The target is the CRISPR-associated endoribonuclease Cas2 from Actinomycetes.

Target sequence: MWAIVMFDLPVQTKEQRREATAYRHLLKDLGFQMVQLSVYARYSVTSATSLRLASTLSAYLPKGGEVRILRVTDRQWSQGFRFCNGDPSDIEQAPAPLLLF

Starting nanobody, numbered sequentially along the chain: QVQLVESGGSLVQPGGSLRLSCAASGRTSSLKVVGWFRQAPGKEREFVAAILLKTGITNYADSAKGRFTLSRDNTKNTVYLQMNSLKPDDTAVYYCAAALEYLDPIIEGNYNYWGQGTQVTVSS

Computed backbone of the complex, before any changes:
């Protein structure tokens, strides 16, 4: 199961930019990788963590920001397409089972 | 083990200010979140505010927004709660708590370590 986090954070002021950077660091600390600007993904062995994740990301969302959290199956993820400069590219892979442990 | 010691609780007049401190000692490098809770006499303990130690991201209860400010000094392993515009309703024992994981900060069960509390009294 992959969790996909997409967000839109205000960045007009110096404080807002600092808060947006801090939110991206939080996502990385939670095990997310950036797949595109403001789009992060994390692999999870189970779906049982989805509510905890949603509560955590909501609790730390900067003022004026918006966040969306989607979940996709391993099959849906692997069937995705990625293009770079118009060329096909490999999609991000689930981590090895030992790394998930 | 981690130990948390709160300080700075006092008697203050309405409209006054206080700064509470939460000093952490022991194996503090694994701590990720510090939260403040309070308990008024006869009431349940309630969430006040939390701060992520690495990034400084904060979360404030509605009752604290605009009046209370969290800050951190990682060199002293200390978190500060600046409380301004204090009201009689802010009278409570204030507890510092610390968590080893990034979890929802308003849930008491997510915190691994608790201090003994410091009394704040707001009265004329």
């Amino acid at each position: 199961m992959w969790a996909i986090v997409m967000f839109d954070l205000p960045v007009q002021t110096k404080e807002q930019r600092r808060e947006a950077t801090a939110y991206r660091h939080l996502l990385k600390d939670l095990g997310f990788q950036m797949v595109q600007l403001s789009v992060y993904a994390r692999y999870s062995v189970t779906s049982a963590t989805s509510l905890r994740l949603a509560s955590t990301l909501s609790a730390y969302l900067p003022k004026g920001g918006e966040v969306r959290i989607l979940r996709v199956t391993d099959r849906q993820w692997s069937q995705g397409f990625r293009f770079c400069n118009g060329d096909p590219s490999d999609i991000e892979q689930a981590p090895a089972p030992l790394l998930l442990f | 083990q981690v130990q948390l010691v709160e300080s700075g609780g006092s008697l203050v007049q309405p409209g006054g200010s206080l700064r509470l401190s939460c000093a952490a000692s022991g194996r503090t490098s694994s701590l990720k979140v510090v939260g403040w809770f309070r308990q008024a006499p006869g009431k349940e303990r309630e969430f006040v505010a939390a701060i992520l130690l690495k990034t400084g991201i904060t979360n404030y209860a509605d009752s604290a927004k605009g009046r209370f400010t969290l800050s951190r000094d990682n060199t002293k392993n200390t978190v500060y709660l600046q409380m301004n515009s204090l009201k009689p309703d802010d009278t409570a024992v204030y507890y510092c708590a610390a968590a080893l994981e990034y979890l929802d900060p308003i849930i008491e069960g997510n915190y691994n370590y608790w201090g003994q509390g410091t009394q704040v009294t707001v009265s004329s």

All structures here are computed, and every effect on binding is judged from those models, not measured.

## Mutant 1: position 55

The first mutation is T to P at position 55, in the nanobody's CDR2. The starting design has no reliable placement on the target, so T55 has no known contacts. Proline is predicted to impair binding. The complex remains uncertain, leaving no contacts to explain why.

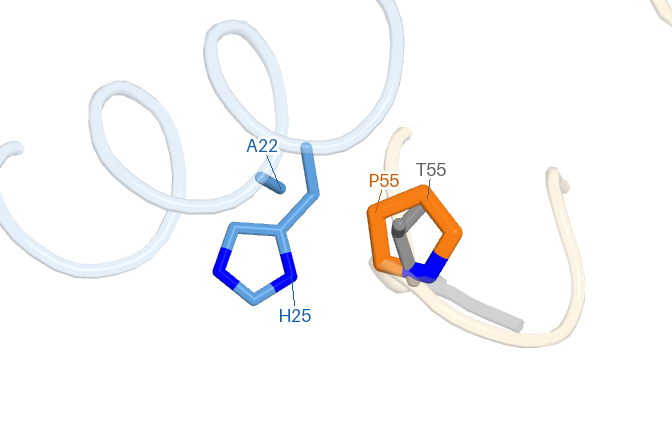
T to P at position 55, with the old side chain in gray, the new one in orange and target residues A22 and H25 in blue. Only one of the repeated predictions is pictured each time, with dashes for its possible hydrogen bonds; only those that persist from model to model count as bonds in the text.

## Mutant 2: position 55

Again from the starting design, the mutation is T to W at position 55. This is predicted to be advantageous, and the mutant becomes the current lead. W55 lies against the target's helical residues A22, H25, L26 and D29 and hydrogen bonds to D29. Its broad ring probably anchors the loop by covering surface that threonine cannot reach.

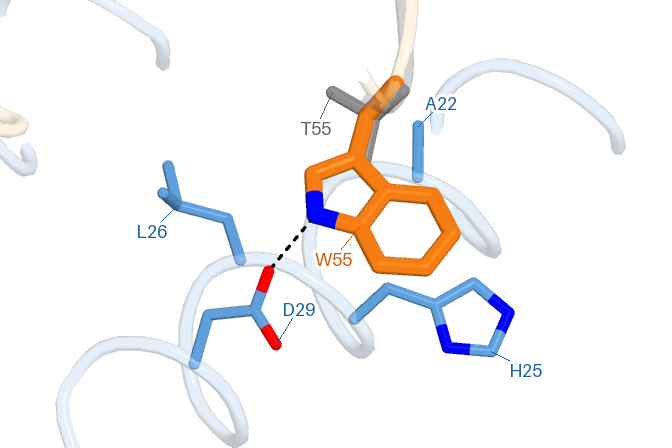
T to W at position 55, with target residues A22, H25, L26 and D29.

## Mutant 3: position 59

CDR2 residue N59 hydrogen bonds to the backbone of the target's A59. With N to F at position 59, the modelled interaction gets much weaker, and the nanobody loses its defined placement. Phenylalanine likely fails because it adds bulk and has no polar group to make that bond.

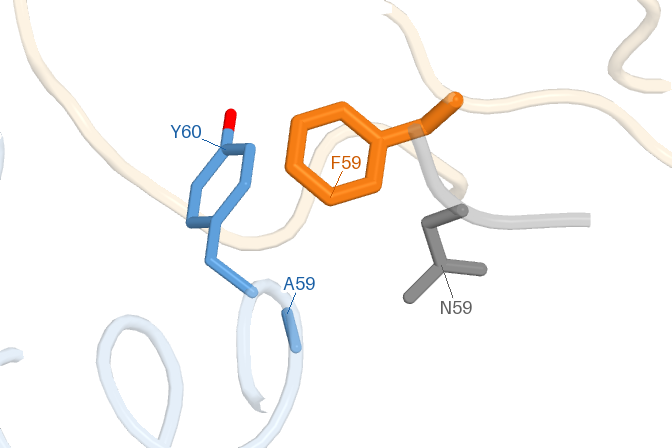
N to F at position 59, with target residues A59 and Y60.

## Mutant 4: position 52

The mutation L to M at position 52 alters a CDR2 residue that rests against the target's L26 and Y60. The mutant is predicted to bind worse, and no dependable complex emerges. Methionine is also hydrophobic, but its flexible, unbranched chain may fill the space less snugly.

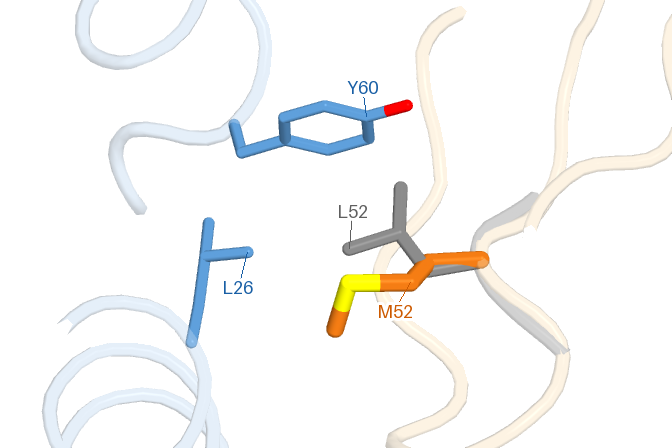
L to M at position 52, with target residues L26 and Y60.

## Mutant 5: position 102

In CDR3, Y102 contacts the target's L26, D29 and L30 and hydrogen bonds to D29. Y to R at position 102 is predicted to be very damaging, leaving the binding mode unresolved. Arginine could in principle pair with D29, but it is probably a poor substitute for an aromatic ring beside the leucines.

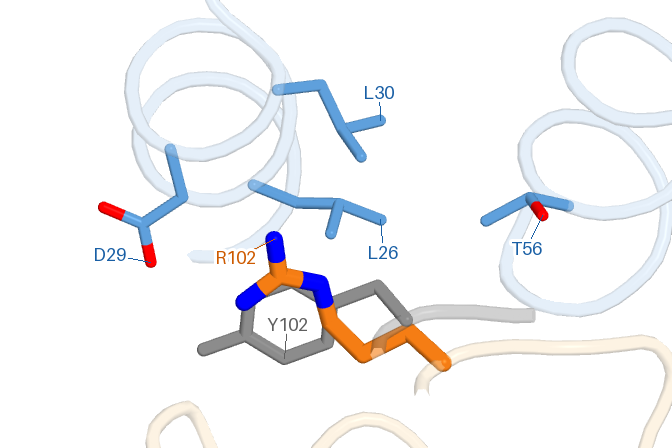
Y to R at position 102, with target residues L26, D29, L30 and T56.

## Mutant 6: position 57

Next comes I to V at position 57, where the CDR2 isoleucine touches the target's A22, L26 and Y60. The change is predicted to diminish binding sharply, and the model no longer settles on a placement. Valine is one carbon smaller and may not reach far enough into this hydrophobic patch.

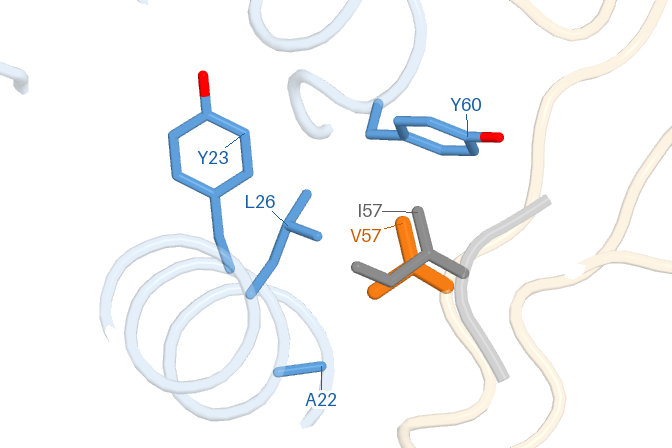
I to V at position 57, with target residues A22, Y23, L26 and Y60.

## Mutant 7: position 52

L to G at position 52 removes the side chain that meets the target's L26 and Y60. This mutant is predicted to bind far worse and has no trustworthy position on the target. Glycine presumably leaves a cavity and loosens the loop.

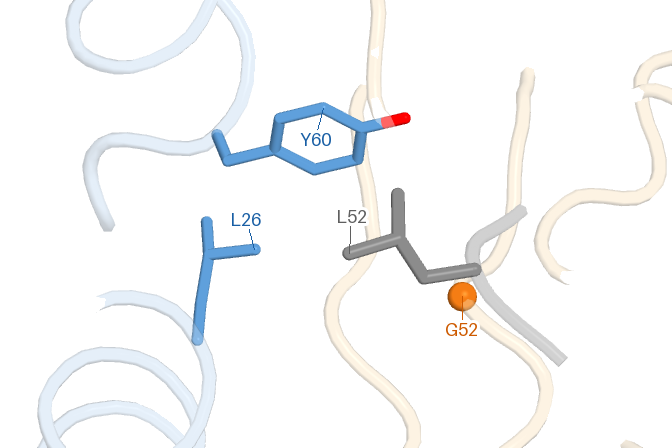
L to G at position 52, with target residues L26 and Y60.

## Mutant 8: position 105

P105 in CDR3 sits against the target's A59 and Y60. After P to S at position 105, the modelled interaction is much weaker and its geometry uncertain. Serine lacks proline's nonpolar ring and backbone rigidity, either of which may matter here.

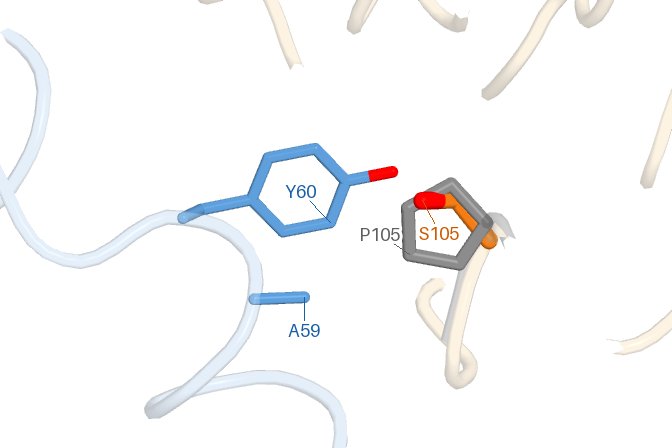
P to S at position 105, with target residues A59 and Y60.

## Mutant 9: position 102

Y to H at position 102 puts a smaller ring in place of the tyrosine that contacts the target's L26, D29 and L30. Histidine is predicted to impair binding severely, with no convincing complex. It may be too short and polar to both cover the leucines and bond to D29.

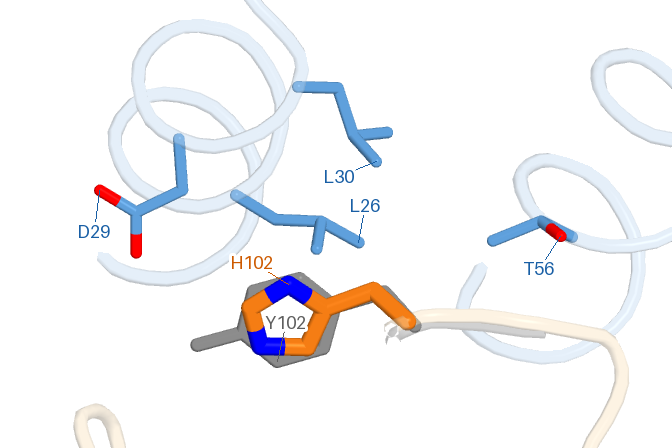
Y to H at position 102, with target residues L26, D29, L30 and T56.

## Mutant 10: position 103

CDR3 residue L103 leans on the target's R52, and the mutation is L to R at position 103. It is predicted to be highly damaging, and the nanobody can no longer be placed reliably. Repulsion between the two arginines is a plausible cause.

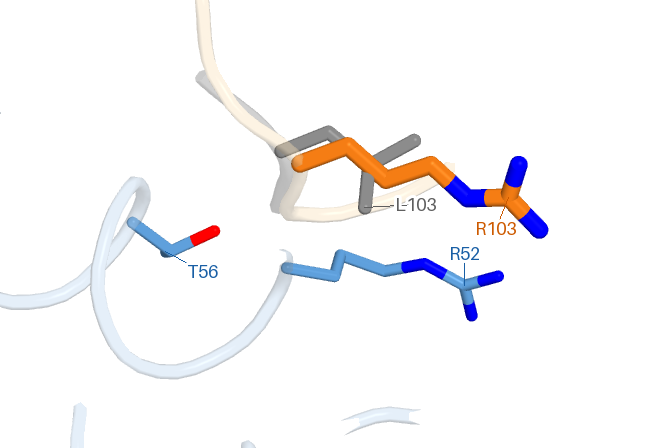
L to R at position 103, with target residues R52 and T56.

## Mutant 11: position 57

I to L at position 57 reshapes the side chain touching the target's A22, L26 and Y60. The mutation is predicted to boost binding greatly, making this mutant the current lead. L57 keeps those contacts and also reaches the target's E19 and Y23. Leucine branches one carbon farther from the backbone than isoleucine or valine, which probably puts its bulk where the target has room.

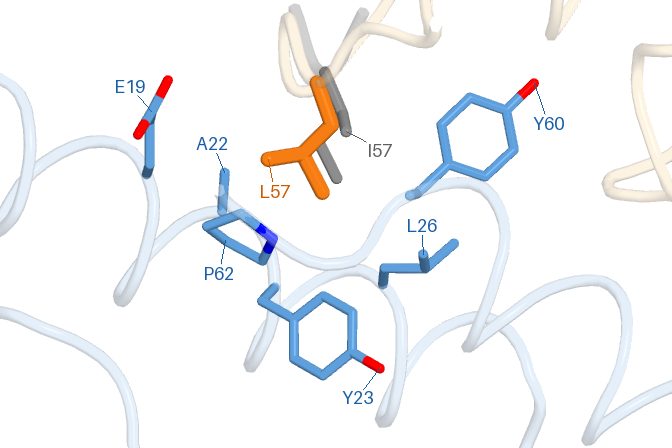
I to L at position 57, with target residues E19, A22, Y23, L26, Y60 and P62.

## Mutant 12: position 104

D104 in CDR3 hydrogen bonds to the target's S55. With D to H at position 104, the nanobody is predicted to bind better, and this becomes the current lead. H104 gives up the hydrogen bond and lies against the target's S55 and A59. A ring may cover these small residues better, and it avoids the cost of partly burying a negative charge.

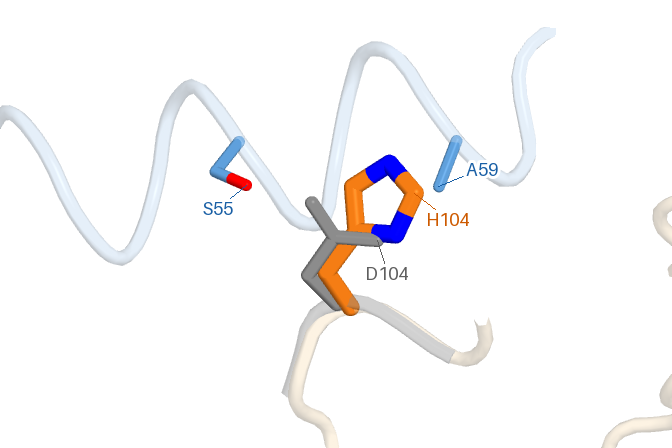
D to H at position 104, with target residues S55 and A59.

## Mutant 13: position 105

P to W at position 105 enlarges the residue beside the target's A59 and Y60. The modelled interaction gets far weaker. W105 still touches both and hydrogen bonds to the A59 backbone, while the backbone of the nanobody's L103 gains a bond to Y60. However, the nanobody's N59 loses its bond to A59, and its L57 loses the target's Y23 and L26. The bulky ring seems to win local contacts by displacing CDR2.

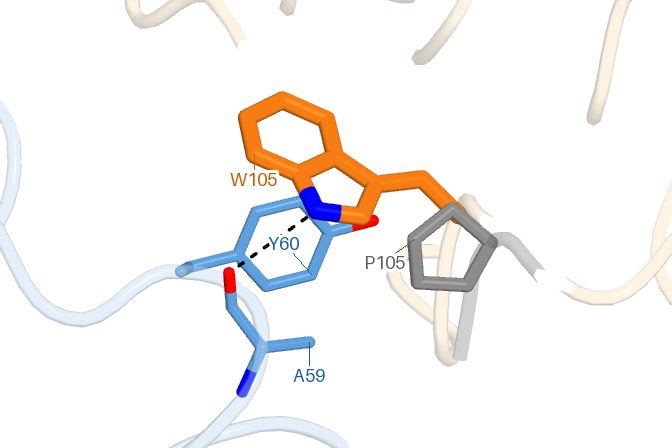
P to W at position 105, with target residues A59 and Y60.

## Mutant 14: position 52

Here the mutation is L to P at position 52, the residue facing the target's L26 and Y60. It is predicted to diminish binding greatly. P52 retains only Y60, and the nanobody's L57 also loses L26. A new salt bridge from the nanobody's K54 to the target's D29 does not compensate. Proline is probably too short and may distort the loop.

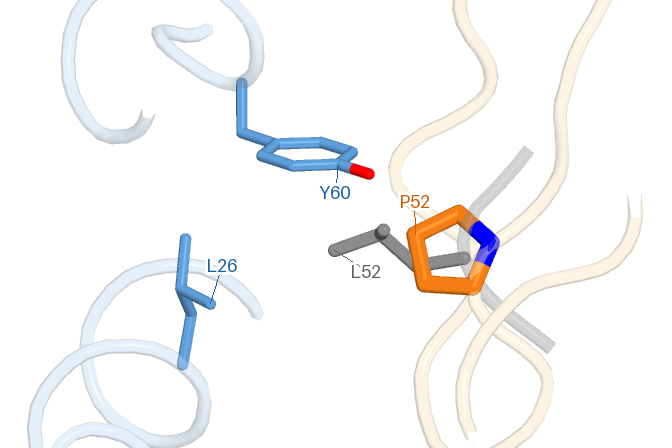
L to P at position 52, with target residues L26 and Y60.

## Mutant 15: position 102

In the current lead, Y102 contacts the target's L26, D29 and L30, bonding to D29 and, through its backbone, to T56. Y to D at position 102 is predicted to impair binding. Only the backbone bond survives at this position. The nanobody's K54 gains a salt bridge to D29, while its L57 loses the target's E19. As with arginine and histidine, the likely problem is losing a large ring that both covers the leucines and bonds to D29.

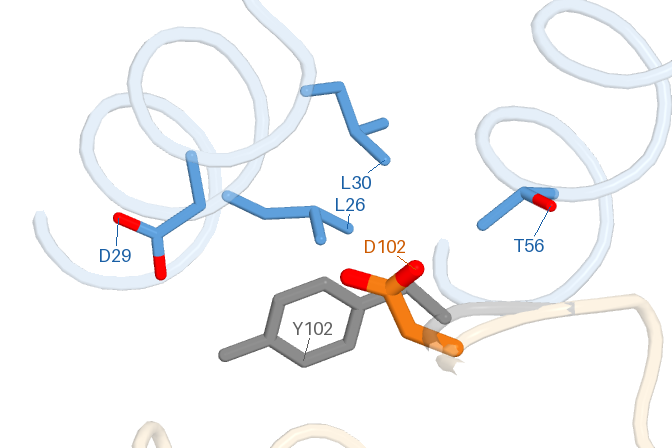
Y to D at position 102, with target residues L26, D29, L30 and T56.

## Mutant 16: position 58

T58 in CDR2 only grazes the target's A59 and Y60. T to M at position 58 is predicted to be tolerated, with no real gain, so the current lead stays. M58 makes equally little contact, suggesting that this side chain contributes little to the interface.

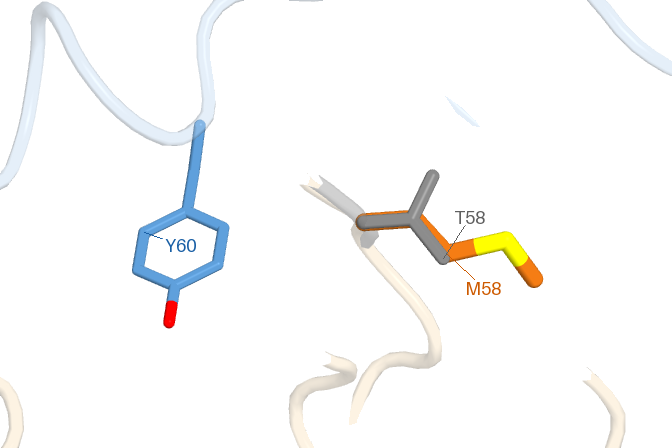
T to M at position 58, with target residue Y60.

## Mutant 17: position 52

L to K at position 52 brings a positive charge to the residue that meets the target's L26 and Y60. The mutant is predicted to bind much worse, and its placement becomes unreliable. Burying a charge against this hydrophobic surface is probably costly.

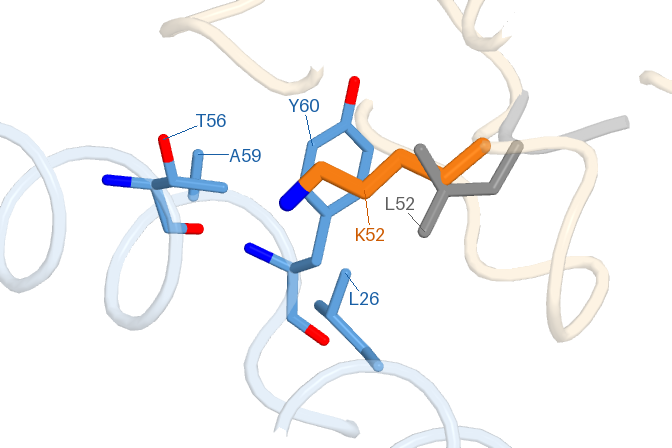
L to K at position 52, with the mutant laid onto the current lead's pose beside target residues L26, T56, A59 and Y60.

## Mutant 18: position 57

L57 touches the target's E19, A22, Y23, L26 and Y60, and L to I at position 57 restores the starting residue. The reversal is predicted to be very damaging. I57 loses E19 and Y23, although the nanobody's K54 gains a salt bridge to the target's D29. Leucine's shape thus appears to matter with H104 present as well.

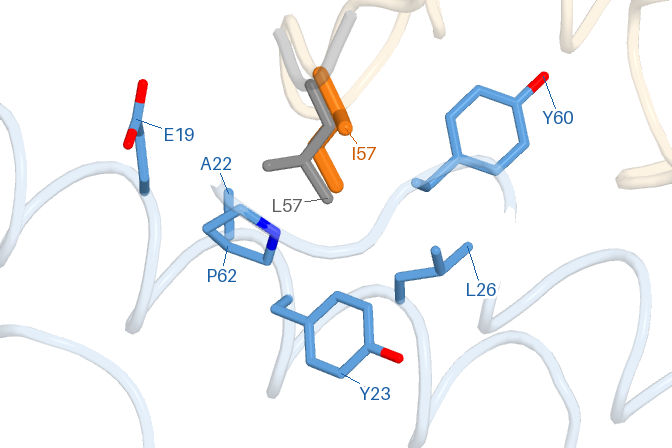
L to I at position 57, with target residues E19, A22, Y23, L26, Y60 and P62.

## Mutant 19: position 52

L to I at position 52 moves the branch in the side chain beside the target's L26 and Y60. Predicted binding is essentially unchanged, and the current lead is kept. I52 holds both contacts, though the nanobody's L57 loses the target's E19. Given the results with M, G, P and K, this site seems to need a branched hydrophobic residue of leucine's size.

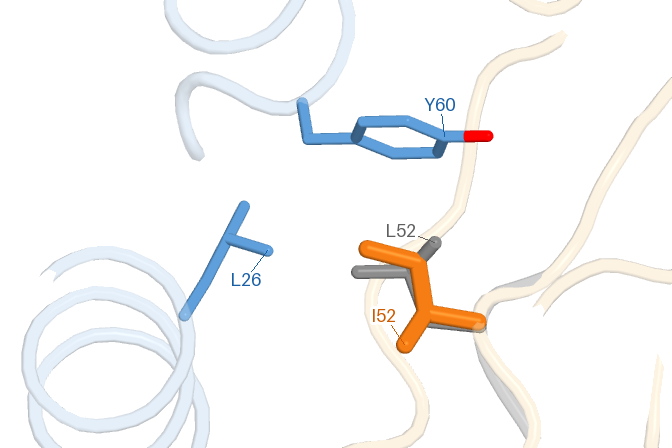
L to I at position 52, with target residues L26 and Y60.

## What the predictions favor

The best design is mutant 12, which carries T to W at position 55, I to L at position 57 and D to H at position 104. It has a confidently modelled interface and is predicted to bind far better than the starting nanobody.

Final sequence: QVQLVESGGSLVQPGGSLRLSCAASGRTSSLKVVGWFRQAPGKEREFVAAILLKWGLTNYADSAKGRFTLSRDNTKNTVYLQMNSLKPDDTAVYYCAAALEYLHPIIEGNYNYWGQGTQVTVSS

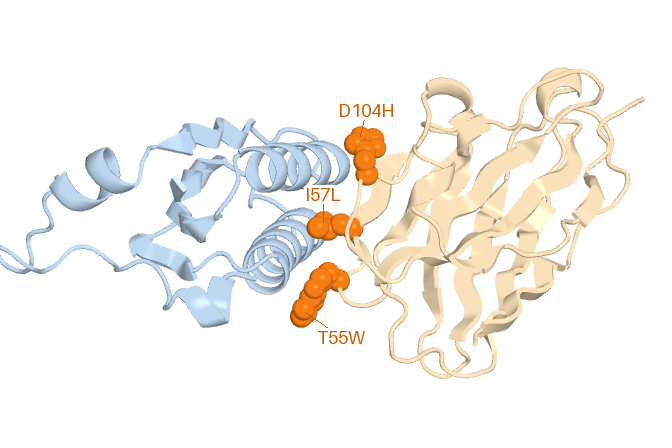
The final complex, with the target in pale blue, the nanobody in pale orange and the side chains that differ from the start as orange spheres.

The predictions favor close hydrophobic coverage of the target's helical surface around L26 and Y60, with hydrogen bonds to D29 and the A59 backbone. In CDR2, that means leucine or isoleucine at 52, tryptophan at 55, specifically leucine at 57, and the polar asparagine at 59. In CDR3, they favor tyrosine at 102, leucine over arginine at 103, histidine over aspartate at 104, and a compact proline at 105.

The models disfavor charged residues at nanobody positions 52, 102 and 103, smaller side chains at 52, 57 and 102, proline at 52 or 55, and bulky aromatics at 59 or 105. An extra salt bridge or hydrogen bond is not predicted to make up for lost hydrophobic contact around the target's Y23 and L26.